Interviewer: What is the target, and where does the binder sit on it?

Designer: It is a bacterial protein containing a DUF3368 domain. The binder, a nanobody, is modelled against a largely helical surface that mixes hydrophobic side chains with glutamates and glutamines. Every structure and outcome here is a computational prediction, not a measurement.

Interviewer: The target sequence is: MPNPQVIVNTSPLLYLHQVGYLELLQRLYSQILTPPAVIEELAIGKNQGIDVPNIQAIEWISITLVKSVSLIPAIIDLGQGEAEVLALGLENPDSLLIFDDQLARRIADLYRLKYSGTLGVLVKAKQQGYLSSVAPVIAKLRHQGMWLTDKVVNDVLRLAGE

The starting nanobody is: QLQLVESGGGLVQAGGSLRLSCTASGFGYLMGWFRQGPGKEREFVASIYSISGIAYYADSVKGRFTISRDNAKNTLYLQMNSLKSEDTAVYYCAARVLDLGRGFSQTAYWGKGTRVTVSS

Structure prediction before any mutation:
Amino acid sequence: MPNPQVIVNTSPLLYLHQVGYLELLQRLYSQILTPPAVIEELAIGKNQGIDVPNIQAIEWISITLVKSVSLIPAIIDLGQGEAEVLALGLENPDSLLIFDDQLARRIADLYRLKYSGTLGVLVKAKQQGYLSSVAPVIAKLRHQGMWLTDKVVNDVLRLAGE
Amino acid sequence: QLQLVESGGGLVQAGGSLRLSCTASGFGYLMGWFRQGPGKEREFVASIYSISGIAYYADSVKGRFTISRDNAKNTLYLQMNSLKSEDTAVYYCAARVLDLGRGFSQTAYWGKGTRVTVSS
């Protein structure tokens, strides 16, 4: 069976880069896709002085356009990156979507699309032996400004057996 | 407030070409063209990201229309080739702007439109 497509939004790319673990995506999934909106959002962050990955220089990340533009959701509080990731998921229903935004996740639930997030990548990486512990990485993520409730952190640590 | 002013519309024979321009007082991160034909809903034509330059096109115009921009002139273009009577519409320039002070919320701005008539 061919490997399902893995489609990644801005937030997981940004945060994994900032804590030095962007390459976990390659180790777990070999190749990932990301839409043009993500390039634009990272470029805006770079112009604001945010430490962002140069994903266009990364050979295992493919920039993939939505084919059916009508599939891109026009929802008032949904960011364009999330909208294009969801549209790519609808075009590839067996794919895994990786984003952190709660509205995007609720929409994925309604469409019965599979998804994960930044913390889910860390848990999966530990389970596959690519990461020895998630706790110190979560601490680094919070220091870098990722907003995580104690409940979410505790749930993730439990899933990781920590 | 972003201001968008379209120009370049007119009457053209089927198979002909036109270039639309949109002069902007500033750019959004996503710029685009929409159109509204007689008795029809406004529909997407093409869009282009301001930094990457990556573009999207409606299926009905792929291969015939090209969106581009000139950052030095704050001008968005739509080159329309192989025009068909179905392309008759008022064409609108549009921009999405991120509001950085409001958690990256987005606002859409629209021009007043320019009329394109394609005679057969």
């Amino acid at each position: 069976m061919p490997n399902p497509q893995v489609i990644v939004n801005t937030s997981p790319l940004l945060y994994l880069h900032q804590v030095g673990y962007l390459e976990l995506l390659q180790r777990l999934y070999s190749q990932i896709l990301t839409p043009p909106a993500v390039i634009e959002e990272l470029a805006i962050g770079k112009n604001q002085g945010i430490d962002v990955p140069n994903i266009q220089a990364i050979e295992w990340i493919s920039i993939t356009l939505v084919k059916s533009v009508s599939l891109i959701p026009a929802i008032i509080d949904l960011g364009q990156g999330e909208a294009e990731v969801l549209a790519l998921g609808l075009e590839n229903p067996d794919s895994l979507l990786i984003f952190d935004d709660q509205l995007a996740r609720r929409i994925a639930d309604l469409y019965r699309l599979k998804y994960s997030g930044t913390l889910g990548v860390l848990v999966k990486a530990k389970q596959q032996g690519y990461l020895s512990s998630v706790a110190p990485v979560i601490a680094k993520l919070r220091h870098q400004g990722m907003w995580l409730t104690d409940k979410v952190v505790n749930d993730v640590l439990r899933l990781a057996g920590e | 407030q972003l201001q968008l002013v379209e120009s370049g519309g007119g009457l053209v024979q089927a198979g002909g070409s036109l270039r639309l321009s949109c002069t902007a007082s500033g750019f959004g991160y996503l710029m685009g063209w929409f159109r509204q034909g007689p008795g029809k809903e406004r529909e997407f034509v093409a869009s282009i990201y301001s930094i990457s330059g990556i573009a999207y096109y409606a299926d009905s115009v792929k291969g015939r229309f090209t969106i581009s921009r000139d950052n030095a002139k704050n001008t968005l273009y739509l080159q329309m080739n192989s025009l068909k009577s179905e392309d008759t519409a008022v064409y609108y320039c549009a921009a999405r702007v991120l509001d950085l002070g409001r958690g990256f919320s987005q606002t859409a701005y629209w021009g007043k439109g320019t009329r394109v008539t394609v005679s057969s």

Numbering runs sequentially along each chain, with no antibody scheme. The first candidate changes the binder's tyrosine 29 to methionine. What happens?

Designer: It ranks far higher and becomes the best design so far. Tyr29 lies against the target's Glu40, Ile44 and Gln80, while Met29 meets Glu40, Glu41 and Ile44. The binder's Phe27 now reaches Ile44 too, and its Arg96 touches and hydrogen-bonds to Gln80. A slimmer, flexible side chain may let these neighbours settle closer.

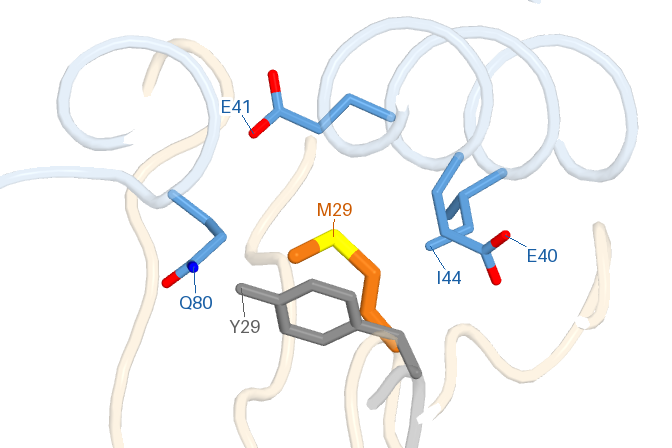
Tyrosine 29 to methionine, with the old side chain gray, the new one orange, and target residues Glu40, Glu41, Ile44 and Gln80 blue. Dashes in these pictures mark polar contacts in a single prediction; the text counts only contacts that most of the models share.

Interviewer: With Met29 carried forward, what about tyrosine 49 to arginine?

Designer: Predicted binding is greatly reduced. Tyr49 contacts the target's Pro36, Ala37, Glu40, Gln80 and Glu84, and hydrogen-bonds to Glu84. Arginine might seem suited to those glutamates, but the variant cannot be placed reliably. The flat ring probably supplies a fit that charge cannot replace.

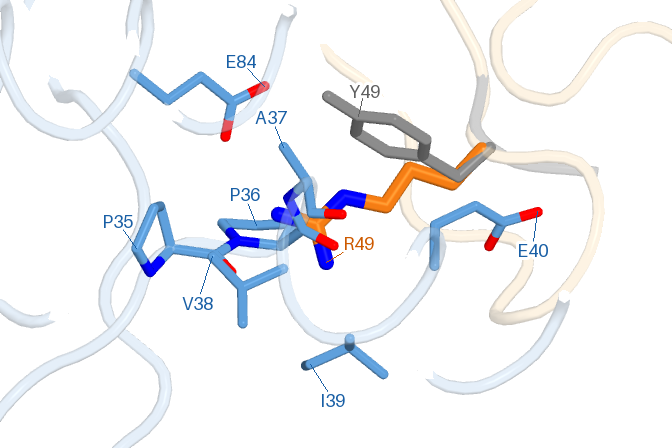
Tyrosine 49 to arginine, laid onto the earlier design's pose near target Pro36, Ala37, Glu40 and Glu84.

Interviewer: How does arginine 96 to isoleucine fare?

Designer: Predicted binding is essentially unchanged, so Arg96 stays. Isoleucine only grazes the target's Gln80 and cannot hydrogen-bond to it. The binder also loses contacts from Tyr49 to Gln80 and Leu100 to target Ile50, plus Gln106's hydrogen bond to target Glu41. Its Met29 gains contact with Gln80, which may partly compensate.

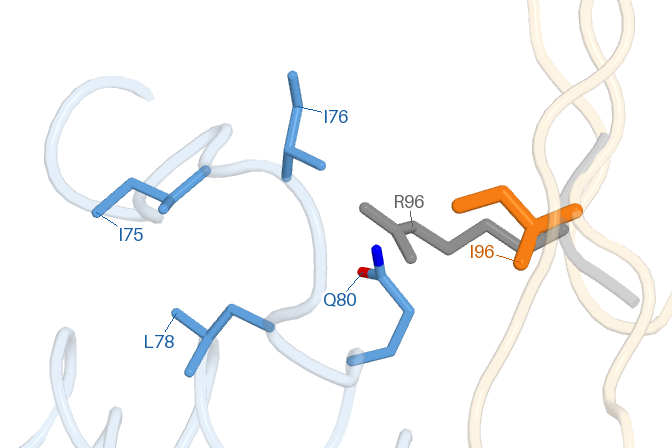
Arginine 96 to isoleucine, with target Ile75, Ile76, Leu78 and Gln80.

Interviewer: And serine 52 to glycine?

Designer: That candidate ranks far lower. Ser52 hydrogen-bonds to the target's Glu40 through both backbone and side chain, whereas the glycine variant has no dependable placement. Removing the hydroxyl and loosening the backbone may together unsettle the loop that holds this glutamate.

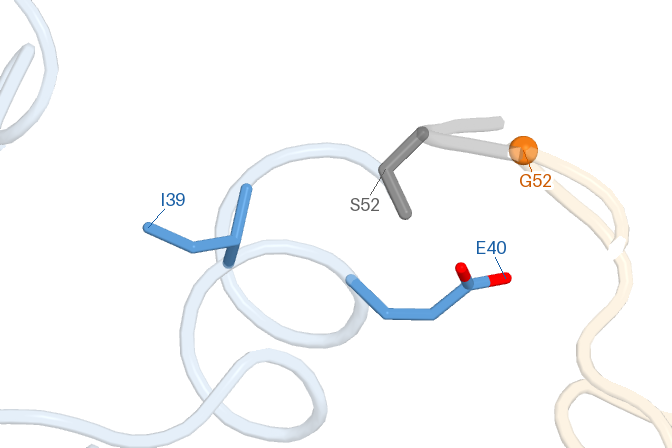
Serine 52 to glycine, beside target Ile39 and Glu40.

Interviewer: What does methionine 29 to phenylalanine do?

Designer: Computed binding goes down. Phe29 keeps the target's Glu40 and Ile44 but misses Glu41. The binder's Tyr49 also stops resting against target Glu84, and its Arg96 against Gln80. As with tyrosine, a rigid ring seems to fit less well than methionine.

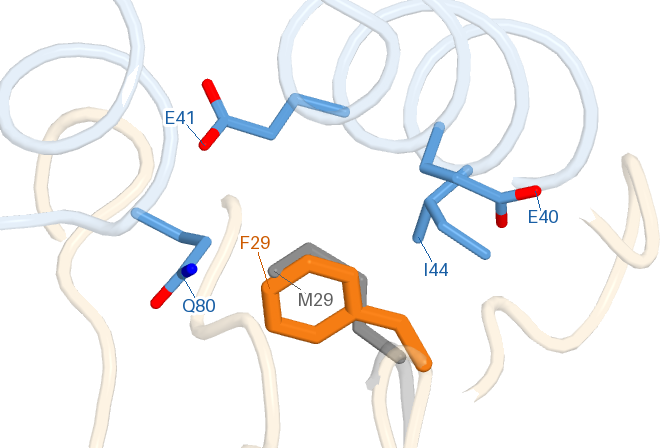
Methionine 29 to phenylalanine, among target Glu40, Glu41, Ile44 and Gln80.

Interviewer: What about arginine 96 to serine?

Designer: It ranks lower. Serine makes no lasting target contact, so arginine's hold on Gln80 disappears. The binder's Gln106 loses hydrogen bonds to target Glu41 and the Gln80 backbone, and its Leu100 leaves Ile50, although Met29 gains Gln80. That backbone bond survives with isoleucine, which may help explain the difference.

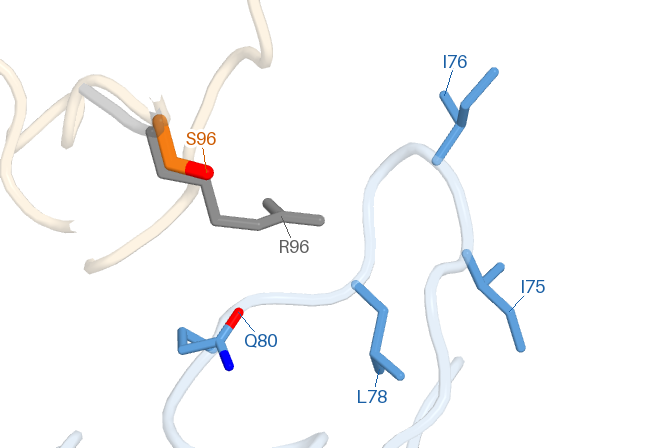
Arginine 96 to serine, with target Ile75, Ile76, Leu78 and Gln80.

Interviewer: Suppose the mutation is methionine 29 to isoleucine?

Designer: Computed binding drops sharply. Ile29 touches the same target residues, Glu40, Glu41 and Ile44, but the binder's Tyr49 loses target Gln80 and its Phe104 loses target Leu14. Branching near the backbone may shift the surrounding interface, though the contacts hardly explain so large a fall.

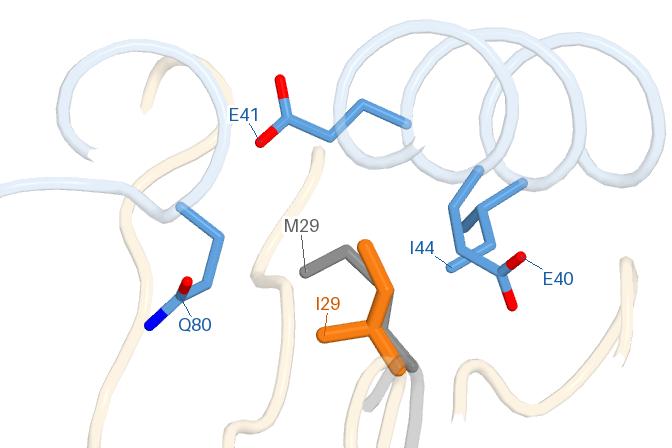
Methionine 29 to isoleucine, among target Glu40, Glu41, Ile44 and Gln80.

Interviewer: How does leucine 98 to lysine compare?

Designer: Predicted binding is reduced. Leu98 sits against the target's Glu41 and Ile44, and lysine holds neither, despite a charge that complements glutamate. The binder's Leu100 also loses target Ile44 and Gln48. Contacts around target Gln80 rearrange, with new hydrogen bonds, but these apparently cannot make up for the lost hydrophobic cover.

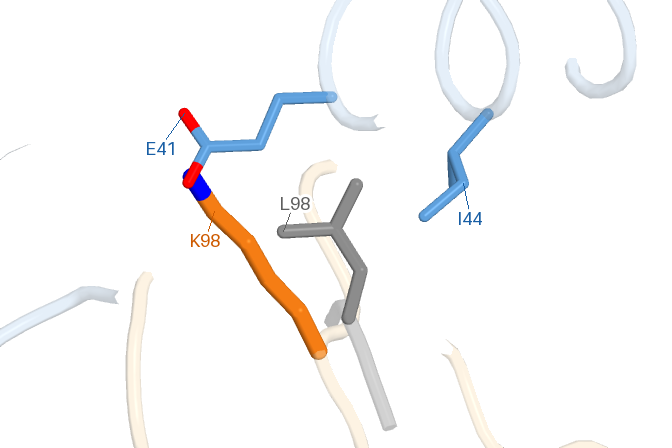
Leucine 98 to lysine, beside target Glu41 and Ile44.

Interviewer: And isoleucine 51 to arginine?

Designer: This ranks far below the best design so far. Arg51 retains isoleucine's contacts with target Glu40, Ala43 and Ile44, and the backbone hydrogen bond to Glu40. However, the binder's neighbouring Ser52 loses its side-chain bond to Glu40. Together with the glycine result, that suggests the serine's bond matters.

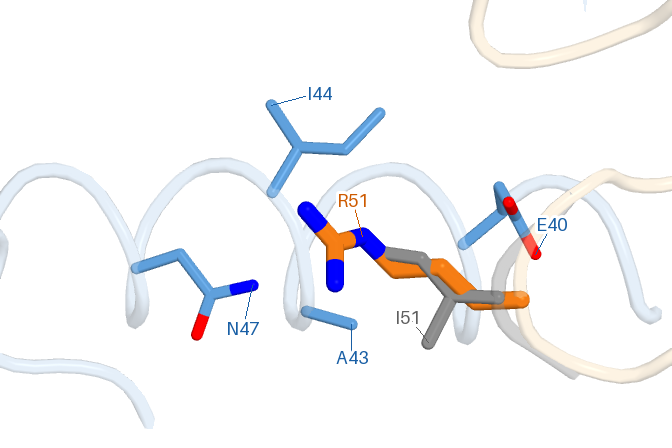
Isoleucine 51 to arginine, with target Glu40, Ala43, Ile44 and Asn47.

Interviewer: What comes of glycine 28 to threonine?

Designer: Predicted binding is improved, making this the best design so far. Neither residue steadily touches the target, and the only contact change is that the binder's Tyr49 no longer leans on target Glu84, though their hydrogen bond remains. The contacts don't explain the gain. Threonine might restrain the loop carrying Met29.

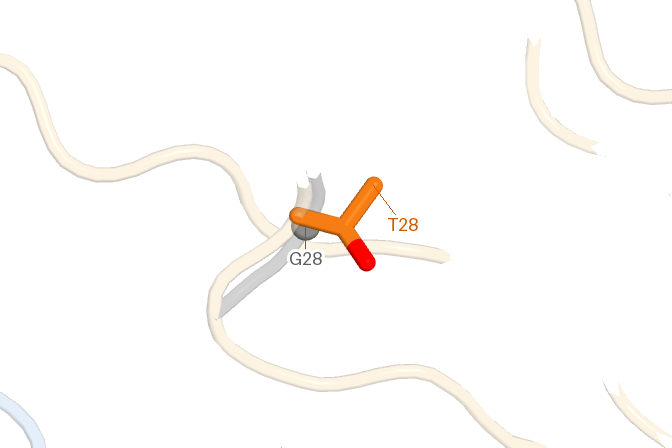
Glycine 28 to threonine, with no target residue close enough to be drawn.

Interviewer: Keeping Thr28 and Met29, what about tyrosine 49 to lysine?

Designer: Computed binding goes down steeply. Tyrosine lies against target Pro36, Ala37, Glu40 and Gln80 and hydrogen-bonds to Glu84, while lysine yields no trustworthy arrangement of the complex. As with arginine, a flexible, positive chain appears a poor substitute for the ring and its hydroxyl.

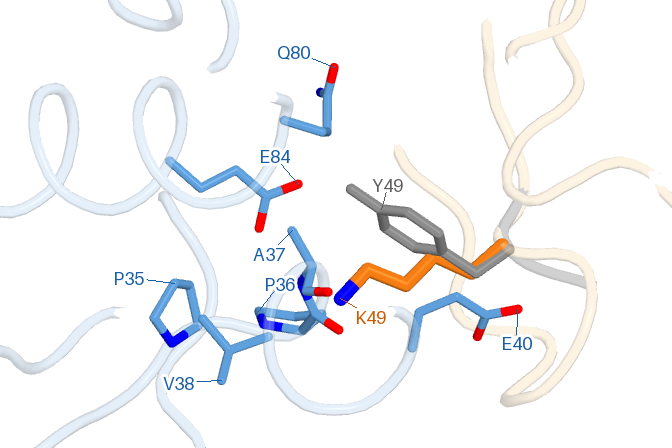
Tyrosine 49 to lysine, laid onto the earlier design's pose near target Pro36, Ala37, Glu40, Gln80 and Glu84.

Interviewer: How does leucine 100 to valine fare?

Designer: It ranks higher and is carried forward. Val100 keeps leucine's contacts with the target's Ile44, Gly45, Gln48 and Ile50, and the binder's Phe104 now reaches Gly45 as well. Glycine leaves a helix surface open to close approach, and the shorter valine may give Phe104 room to use it.

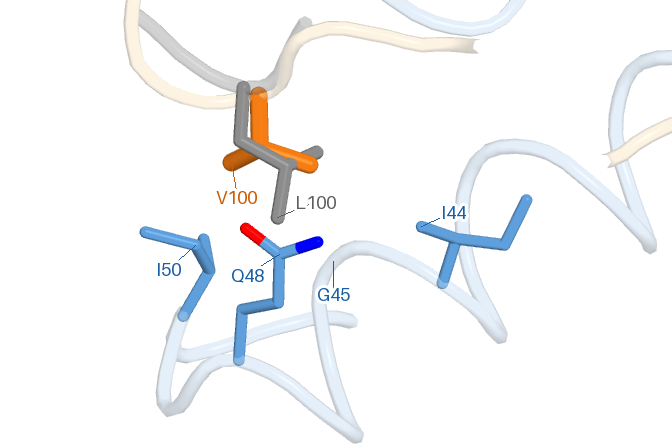
Leucine 100 to valine, with target Ile44, Gly45, Gln48 and Ile50.

Interviewer: On that design, what does arginine 96 to tyrosine do?

Designer: Predicted binding is reduced. Tyr96 only brushes target Gln80, giving up arginine's hydrogen bond. The binder's Tyr49 trades its contact with Gln80 for a closer fit against Glu84, and its Gln106 loses the bond to target Glu41. Isoleucine tolerates similar losses, so they are not the whole explanation; the ring's bulk may contribute.

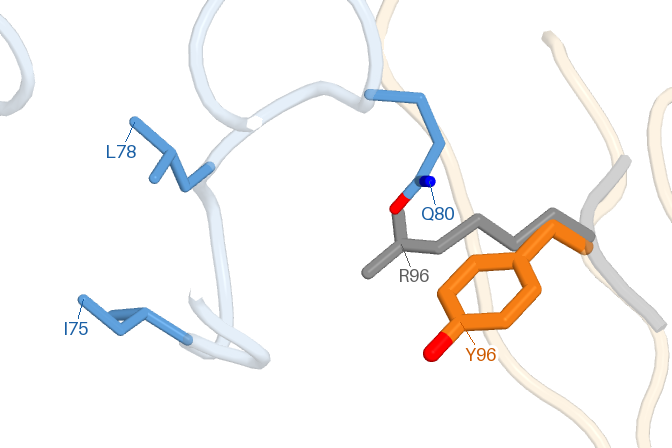
Arginine 96 to tyrosine, near target Ile75, Leu78 and Gln80.

Interviewer: What about methionine 29 to lysine?

Designer: The candidate ranks far lower. In the best design so far, Met29 touches target Glu40, Ile44 and Gln80. Lys29 keeps Glu40 and Ile44 and forms a salt bridge with Glu41, but neither it nor the binder's Arg96 rests against Gln80. Partly burying a charge beside Ile44 may cost more than the salt bridge returns.

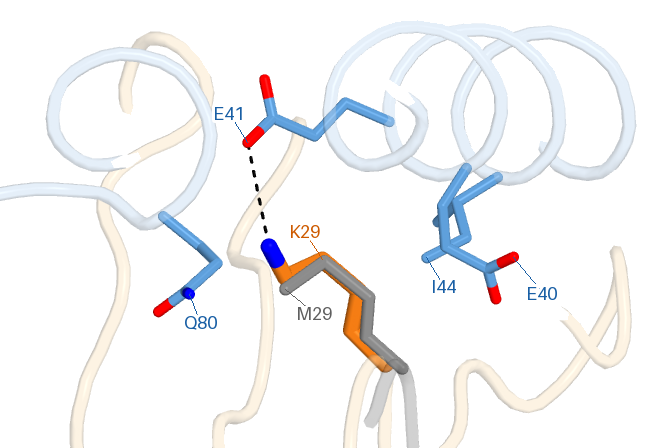
Methionine 29 to lysine, among target Glu40, Glu41, Ile44 and Gln80.

Interviewer: And leucine 98 to isoleucine?

Designer: Computed binding stays about level, and Leu98 is retained. Both side chains contact the target's Glu41 and Ile44. Set beside the lysine result, this suggests that hydrophobic character matters more here than exact branching.

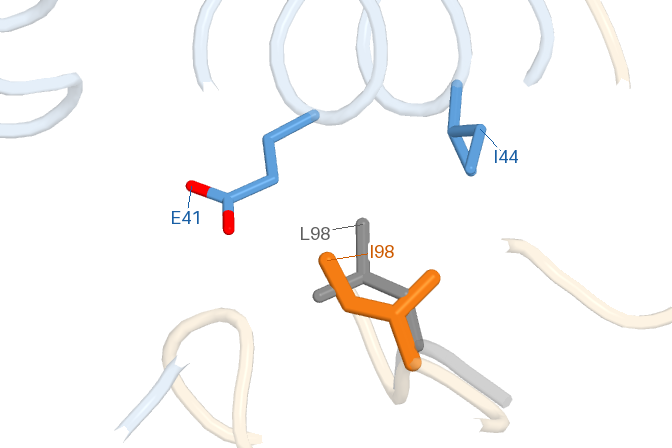
Leucine 98 to isoleucine, beside target Glu41 and Ile44.

Interviewer: Which design ranks highest overall?

Designer: The one combining tyrosine 29 to methionine, glycine 28 to threonine and leucine 100 to valine. It ranks far higher than the start, and its interface is predicted with confidence.

Its sequence is: QLQLVESGGGLVQAGGSLRLSCTASGFTMLMGWFRQGPGKEREFVASIYSISGIAYYADSVKGRFTISRDNAKNTLYLQMNSLKSEDTAVYYCAARVLDVGRGFSQTAYWGKGTRVTVSS

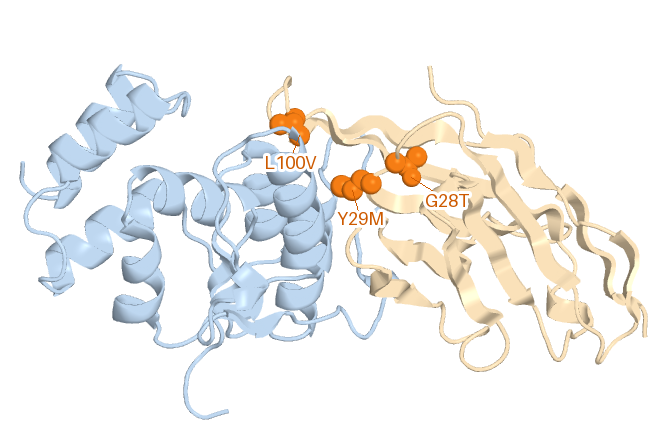
The whole final complex, with the target pale blue, the binder pale orange, and the side chains of Thr28, Met29 and Val100 as orange spheres.

Interviewer: So what does this target want from a binder?

Designer: The predictions favor neutral hydrogen-bonding groups for its glutamates. The binder's Ser50, Ile51 and Ser52 hold target Glu40 through their backbones and the Ser52 hydroxyl, while its Tyr49 and the untested Tyr56 bond to Glu84.

Around target Ile44, they favor hydrophobic binder residues of suitable shape: flexible methionine at 29, isoleucine at 51, leucine or isoleucine at 98, and compact valine at 100. Threonine is preferred to glycine at 28. At 96, facing target Gln80, arginine and isoleucine do about equally well, ahead of serine or tyrosine.

They disfavor rings or early branching at 29, glycine at 52, and positive charges at 29, 49, 51 or 98. Despite the site's glutamates, every lysine or arginine introduced at those positions reduces predicted binding.